# Replacements in a minibinder against bacterial peptide-aspartate beta-dioxygenase

The target is a bacterial peptide-aspartate beta-dioxygenase: MQDNLDEDIIFIKQAMSKVPDYSRVTEFISGPGIHKLKLRFDIKKLRNDLKILQSKNKSQNKQNENGFGVYPLTQRPGQKEWTENDLSGRYWIRGDKRYKEEPREKLIEEKQFSEFNPKLKGTYFEKVYTELIKRFPIGRMRILSKGIYNCNSWHRDPEPRIHIPIKTNPGSLFIVNHHLTHLPADGSVYFTDTRGYHTAINGGESTRIHIVAALAYEQIKN

The starting minibinder is: MDFDLSEWKLLYDNPKTYKDKNGKKYRYVRIYEKENEDGSKDFLIDIKRYIKDGTFKRKILRIR

In silico complex, binder last:
């Protein structure tokens, strides 16, 4: 058991040691870009606590036309409210609902999200977070939902992500660096190298819900 | 349909069929692949869905 978890640590350290070349945005990087880690979690506990969380937040309005929903699992220390600033990417901030993006004066860094959401203390999500930070440098960690019949743009992120599917369907697919796959919700944990071009599709009849954790660089090269 | 699909292999078509009164599909997700000479793959994603105002929106994403 311990030897398998050491393999995950080694894999993530090696994957993170690569320096992304942001000057070559259109360069194709060969490979699947998805790796199943040895670490696993209890899918029944994940689903049970998701159900409880959803029942407590029934009045929460999904305002994204693309059917996208977010529940933050990590935050900056002492933060009380989530804003679009915390949900926006590293280089750009979406200032209003007109989808206009402005460059940030101060870049957002994943390592700043070092506190587990205190509203979720005692849940299995806290256990997942605790096990992840023992092994990997974790930044923004969120429960992300993707509505039916939807597809992201073909894009790259500054950092790779860990995905833990909680609810999914056979039409929920990733394409990462021209490799198409499905991530089953069976307690498995996946490294996805979203520094390469990728998109996510939900072509099924139910919302796809994953825990998604950004891997934090100690300091991202500009 | 703006593409010549004869070069493309269908990988995914949503299993539930949505047809209007004229028998025309009004809601779908279709994913096609084309294998290049070097073994790499291109993809075509064709999605048609209702949006919140009741109109249809079609999105085509080509991955090369």
């Amino acid at each position: 058991m311990q030897d398998n978890l050491d393999e995950d640590i080694i894999f993530i350290k090696q994957a993170m040691s690569k320096v992304p070349d942001y000057s070559r945005v259109t360069e194709f990087i060969s490979g699947p870009g998805i790796h199943k880690l040895k670490l696993r979690f209890d899918i029944k506990k994940l689903r049970n606590d998701l159900k409880i969380l959803q029942s407590k937040n029934k009045s929460q309005n999904k305002q994204n036309e693309n059917g996208f929903g977010v529940y933050p699992l990590t935050q900056r220390p002492g933060q009380k409210e989530w804003t679009e600033n915390d949900l926006s990417g590293r280089y750009w901030i979406r200032g209003d609902k007109r989808y206009k993006e402005e460059p940030r004066e101060k870049l957002i860094e994943e390592k700043q999200f070092s506190e587990f959401n205190p509203k979720l203390k005692g849940t299995y999500f806290e256990k997942v977070y605790t096990e992840l930070i023992k092994r990997f440098p974790i930044g923004r960690m969120r429960i992300l939902s993707k509505g039916i019949y939807n597809c992201n743009s073909w894009h790259r992120d500054p950092e790779p992500r860990i995905h833990i599917p909680i609810k999914t369907n056979p039409g929920s697919l990733f394409i990462v660096n021209h490799h198409l796959t499905h991530l089953p919700a069976d307690g498995s944990v996946y490294f996805t190298d979203t520094r390469g071009y990728h998109t996510a599709i939900n072509g099924g009849e139910s919302t796809r819900i994953h825990i998604v954790a950004a891997l934090a660089y100690e300091q991202i090269k500009n | 349909m703006d593409f010549d699909l004869s070069e493309w292999k269908l990988l995914y078509d949503n299993p539930k069929t949505y047809k209007d009164k004229n028998g025309k599909k009004y809601r779908y997700v279709r994913i096609y692949e084309k294998e290049n000479e070097d073994g790499s793959k291109d993809f075509l994603i064709d999605i048609k869905r209702y949006i919140k105002d009741g109109t249809f929106k079609r999105k085509i994403l080509r991955i090369r």

All structures and binding effects here come from computation rather than measurement.

## Mutant 1: K59Q

Binder K59, on strand 4, hydrogen-bonds to the backbone of target C151. Per the model, binding after K59Q moves upward relative to the start, and this mutant becomes the reference.

Glutamine keeps that bond without lysine's charge. Elsewhere, binder N14 and R27 gain hydrogen bonds to target E205 and Y149 respectively, so the benefit may be indirect.

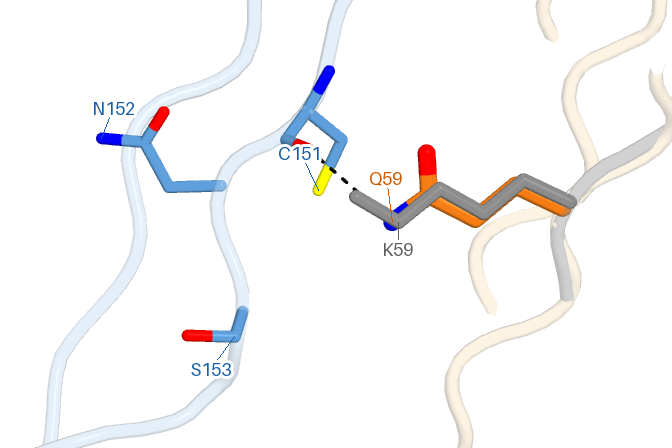
K59Q beside target C151, N152 and S153, with the old side chain gray, the new one orange and target residues blue. In every panel, a dashed line is a polar contact in that particular model; a bond that most other predictions lack is treated as absent in the text.

## Mutant 2: I47V

Binder I47, on strand 3, rests against target Y149, N150 and C151. The prediction labels I47V as probably neutral, so the reference stays.

Valine, one carbon smaller, only grazes those residues, and binder R27 and R49 lose hydrogen bonds to target Y149. This background apparently tolerates the looser fit.

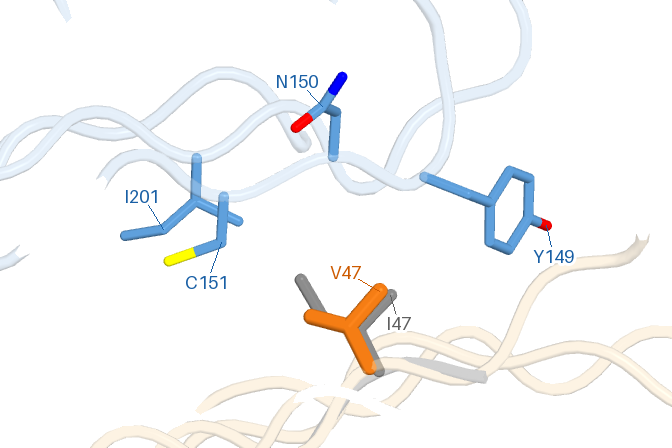
I47V with target Y149, N150, C151 and I201.

## Mutant 3: K9E/Y50T/L61Q

Binder L61, on strand 4, lies against target W154 and T199, while K9 and Y50 have no stable partner across the interface. On this target, the trio is modelled as a probable impairment and is dropped.

Q61 trades hydrophobic packing for hydrogen bonds to the backbone of target N152 and W154. Binder R27 and R49 each lose an interaction with target Y149. No single replacement can be blamed.

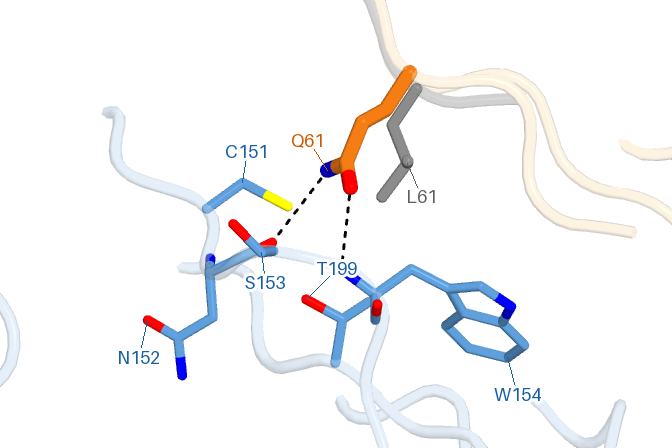
L61Q near target N152, W154 and T199.

## Mutant 4: R49K

Binder R49, on strand 3, leans on target Y149 and hydrogen-bonds to its backbone. Modelled binding after R49K moves neither up nor down, and arginine stays.

Lysine preserves both interactions and adds a hydrogen bond to target N150, suggesting that either long, positive side chain can serve here.

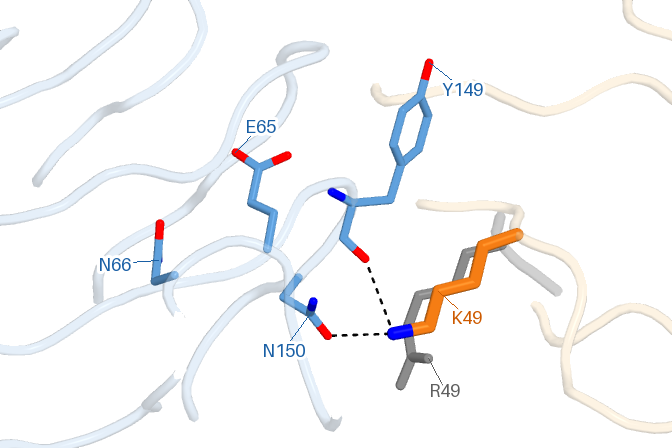
R49K with target E65, N66, Y149 and N150.

## Mutant 5: R27N/F43S/R64N

Binder R27, on strand 2, contacts target Y149 and forms a salt bridge with E205. Binder F43, on strand 3, covers target I175, H178 and L180, and loop residue R64 bonds to H178 through its own backbone. The computed verdict is probably a far worse binder, and the reference stands.

The model cannot place this mutant reliably. Losing both a charge pair and an aromatic surface is a plausible cause, though the effects are not separated.

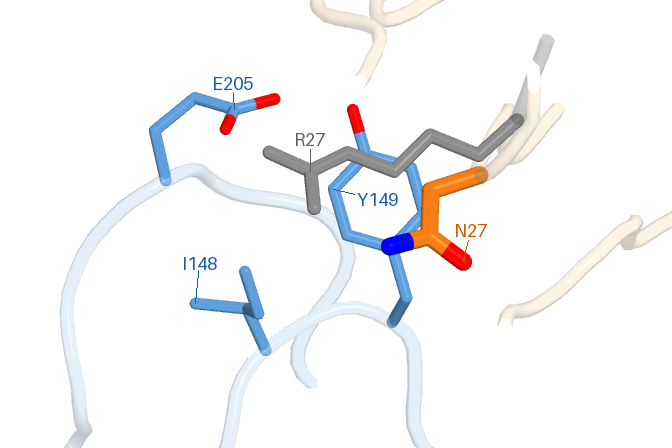
R27N overlaid on the earlier design's pose, with target I148, Y149 and E205.

## Mutant 6: R64K

The binder's last residue, R64, makes a backbone hydrogen bond to target H178. R64K is predicted to be a wash and is not kept.

K64 only brushes H178, which suggests that this terminal bond contributes little.

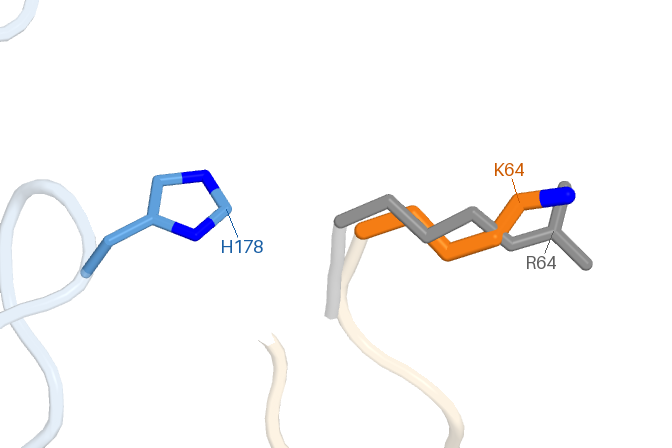
R64K beside target H178.

## Mutant 7: N14W/F43Q/Q59W

Binder N14, on strand 1, hydrogen-bonds to target Y149, E205 and the G203 backbone. Binder F43 covers the patch around target I175, and Q59 bonds to the target's C151 backbone. Per the model, binding falls sharply below the reference, which is retained.

No dependable bound arrangement emerges. Tryptophan probably cannot reproduce asparagine's compact polar network, and glutamine removes the ring at 43, but any of the replacements could contribute.

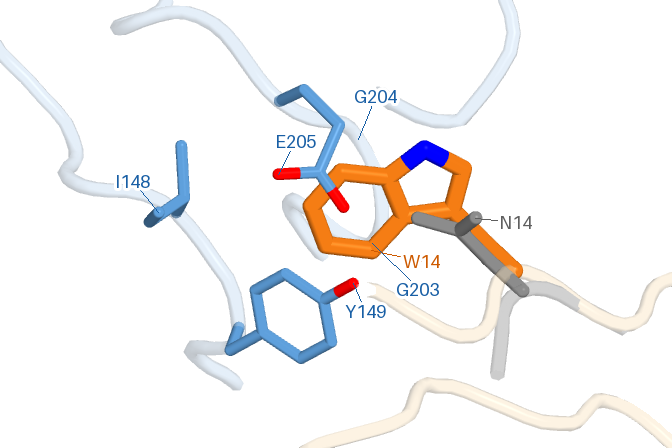
N14W overlaid on the earlier design's pose, near target Y149, G203 and E205.

## Mutant 8: N14W/I31F/R64T

Binder I31, on strand 2, touches target I201. It changes here alongside N14, with its polar network, and R64, with its bond to target H178. The prediction marks this as probably a much poorer binder, and it is set aside.

Again the placement is uncertain. N14W is a shared suspect with the previous mutant, although a bulky phenylalanine at 31 could also crowd the interface.

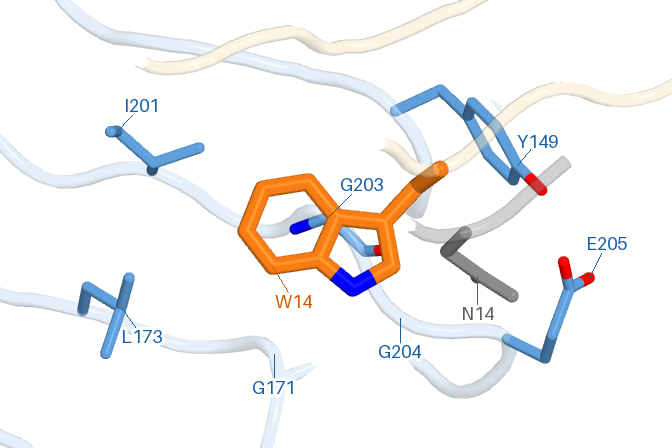
N14W with target Y149, G203, E205 and nearby residues.

## Mutant 9: V29A/F43Y/L61Q

Binder V29, on strand 2, sits against target Y149 and G203. Binder F43 meets target I175, H178 and L180, while L61 meets target W154 and T199. The combination is computed to be a probable improvement and becomes the reference, with K59Q still in place.

A29 keeps valine's partners. Y43 retains the ring's packing and adds a hydrogen bond to the target's H178 backbone. Q61 bonds to the backbone of target N152 and W154 and rests on S153. Satisfying these backbone groups may explain the gain, but L61Q also appears in the unfavorable mutant 3, so the credit belongs to the set.

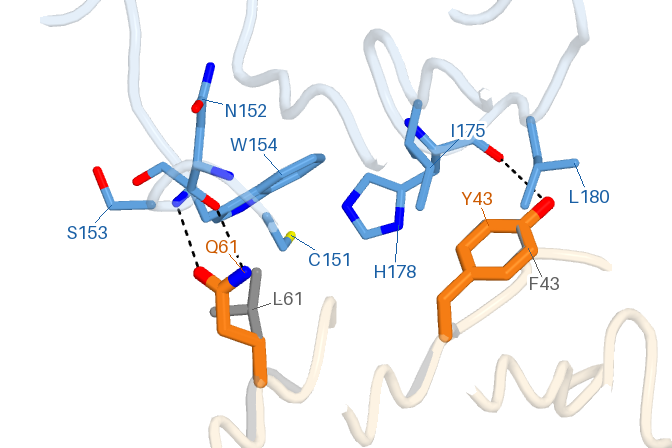
F43Y and L61Q with target N152, S153, W154, I175, H178 and L180.

## Mutant 10: L11V

Binder L11, on strand 1, makes only glancing contact with target L180. Predicted binding after L11V moves downward from the new reference, so leucine stays.

Valine actually packs against L180, and other contacts appear too. However, binder R27 and A29 lose their packing on target Y149, and the salt bridge to target E205 breaks. Those losses seem to outweigh the gains.

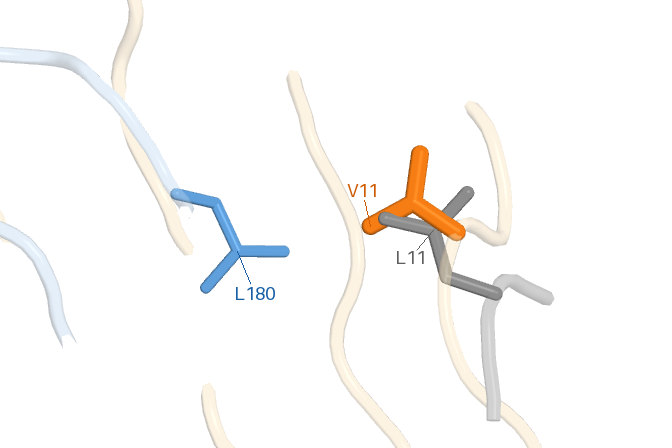
L11V beside target L180.

## Mutant 11: R64K

In the current reference, binder R64 still bonds through its backbone to target H178. The model calls R64K probably neutral here too, and it is not adopted.

This time the bond survives, consistent with an interaction that needs no arginine side chain.

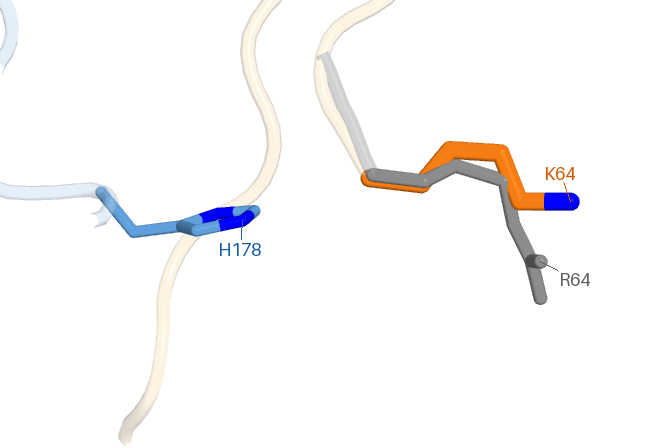
R64K and target H178.

## Mutant 12: I47V

Binder I47 now lies against target Y149 and N150. On this background, I47V is predicted to be a large impairment, and isoleucine is retained.

Valine just skims target C151 and I201. Binder N14 loses its bond to target Y149, and R27 loses its hold on target Y149 and E205. The same replacement is tolerated in mutant 2. Perhaps, with position 29 already reduced to alanine, a second trim leaves too little support around Y149.

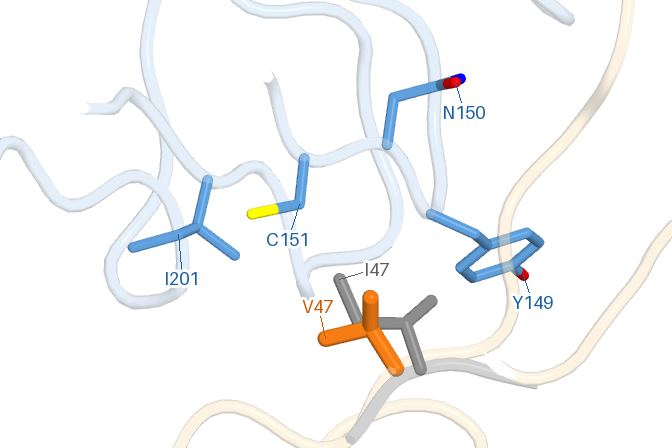
I47V among target Y149, N150, C151 and I201.

## Mutant 13: N14L/I45L/K52S

Binder N14 bonds to target Y149, G203 and E205. Binder I45, on strand 3, contacts target C151 and I201, while loop residue K52 has no lasting contact. Modelled binding drops steeply, leaving the reference unchanged.

The model finds no trustworthy docking position. Leucine's side chain cannot hydrogen-bond, which again points to position 14, although N14 is never replaced alone.

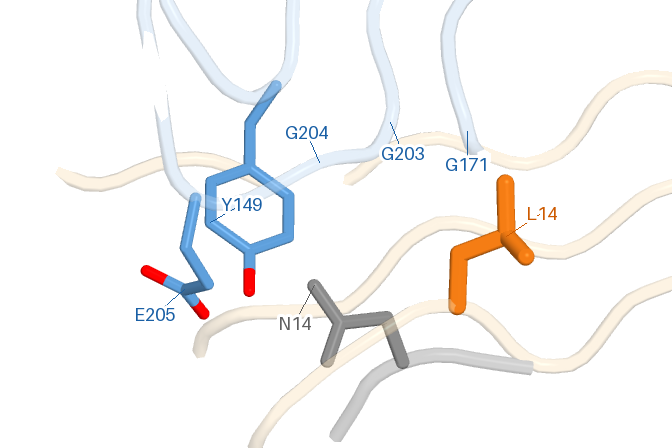
N14L near target Y149, G203 and E205.

## Mutant 14: K9E/I45V/R49K

Binder K9 has no persistent target contact, I45 meets target C151 and I201, and R49 now engages target N66, Y149 and N150. The computed assessment is probably a worse binder, so none of these carries forward.

V45 keeps its partners, but K49 holds only target Y149, and binder Q59 loses its packing on target C151. Those losses may matter, as may the charge reversal K9E, which this mutant shares with mutant 3.

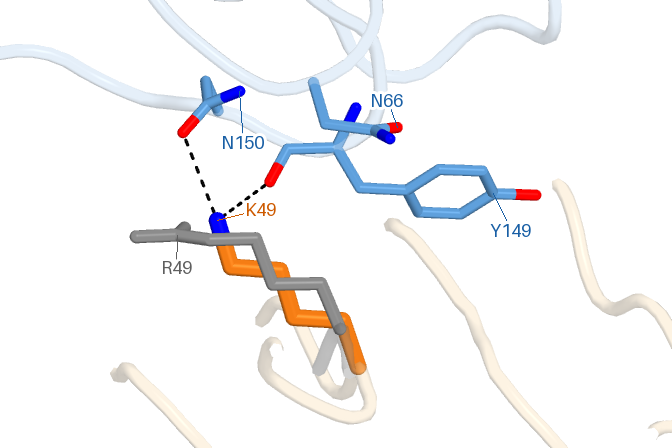
R49K with target N66, Y149 and N150.

## Mutant 15: K52N

Binder K52 sits in a loop without a regular target partner. K52N comes out of the model as a probable wash, and the reference stays.

Asparagine finds no steady partner either, which likely explains the indifference.

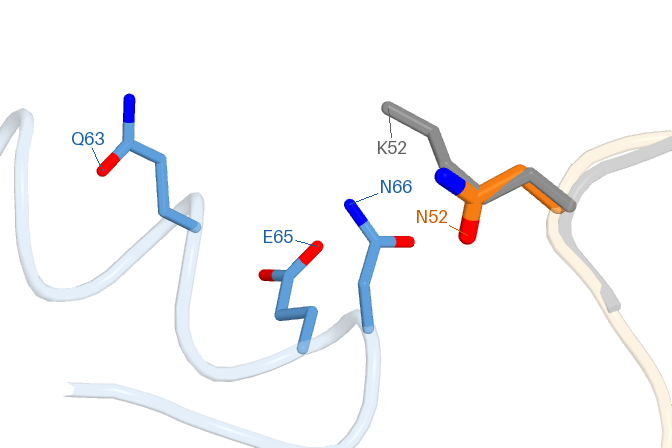
K52N near target Q63, E65 and N66.

## Mutant 16: K41N

Binder K41, on strand 3, uses its backbone to hydrogen-bond to target H178. Per the model, binding after K41N stays level with the reference, and lysine remains.

The backbone bond persists, although binder Y43 loses its own bond to H178. That tyrosine bond therefore seems dispensable in this setting.

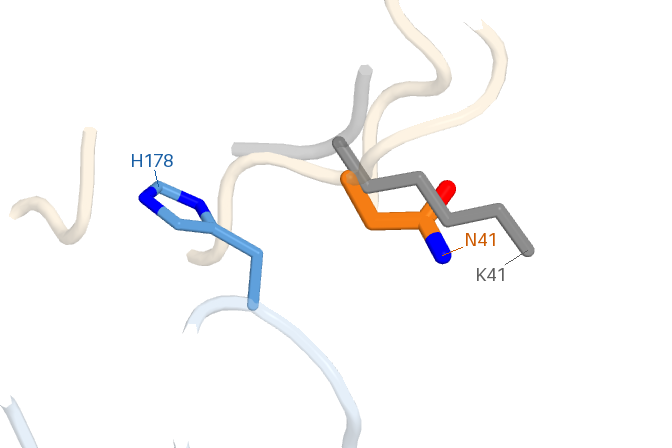
K41N beside target H178.

## Mutant 17: Y28T

Binder Y28, on strand 2, hardly reaches target Y149. The prediction marks Y28T as probably a weaker binder, and it is discarded.

Threonine settles against Y149, but binder N14 and R27 lose contacts with that residue, and the salt bridge to target E205 disappears. As with L11V, local gains appear to come at the expense of more useful interactions.

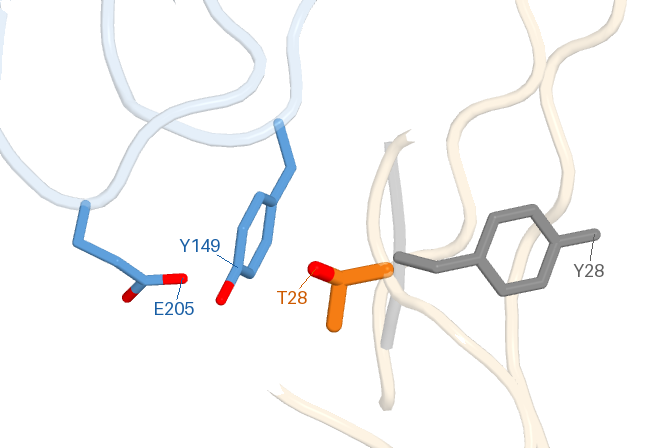
Y28T with target Y149 and E205.

## Mutant 18: K48E

Binder K48, on strand 3, has only marginal contact with target Y149. K48E is modelled as a probable impairment, so the reference holds.

Glutamate is equally marginal, and the contacts do not explain the result. A longer-range effect of reversing the charge is possible.

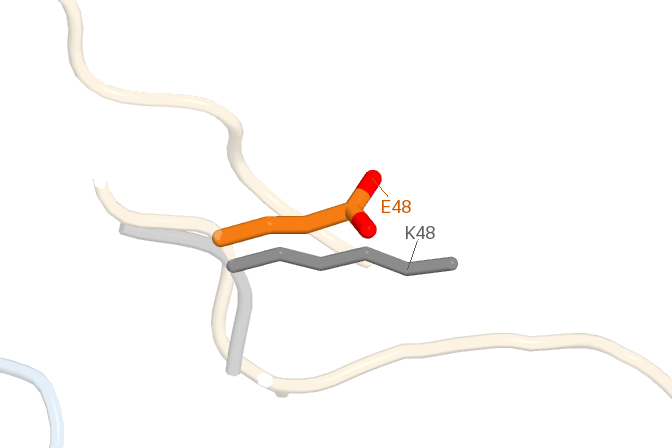
K48E, with no target residue close enough to be drawn.

## The resulting design

The best design overall is V29A/F43Y/K59Q/L61Q, predicted to bind far better than the start, with a confidently modelled interface: MDFDLSEWKLLYDNPKTYKDKNGKKYRYARIYEKENEDGSKDYLIDIKRYIKDGTFKRQIQRIR

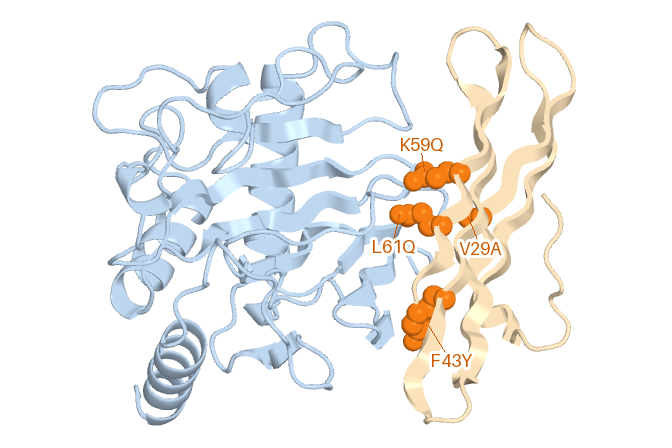
The whole final complex, with the target pale blue, the binder pale orange and side chains that differ from the start as orange spheres.

## What this target wants from a binder

The predictions favor a well-supported grip around target Y149 and E205. That means a compact hydrogen-bonding asparagine at binder position 14, an arginine at 27 for the salt bridge, and a long positive side chain at 49. Alanine suffices at 29, but in that background position 47 needs isoleucine's bulk.

Beside this cluster, the favored design keeps aliphatic I31 and I45 against target I201, and an aromatic ring at 43 over target I175, H178 and L180. Glutamines at 59 and 61 bond to the target backbone at C151, N152 and W154, though Q61 is favored only in combination with A29 and Y43.

Binder positions 41, 52 and 64 tolerate the single replacements tried. The predictions argue against reversing the charge at 48, and possibly at 9, and against peripheral changes that pull R27 off the target. Hydrophobic residues at 14 and loss of the ring at 43 also look risky, though that evidence comes only from combined replacements.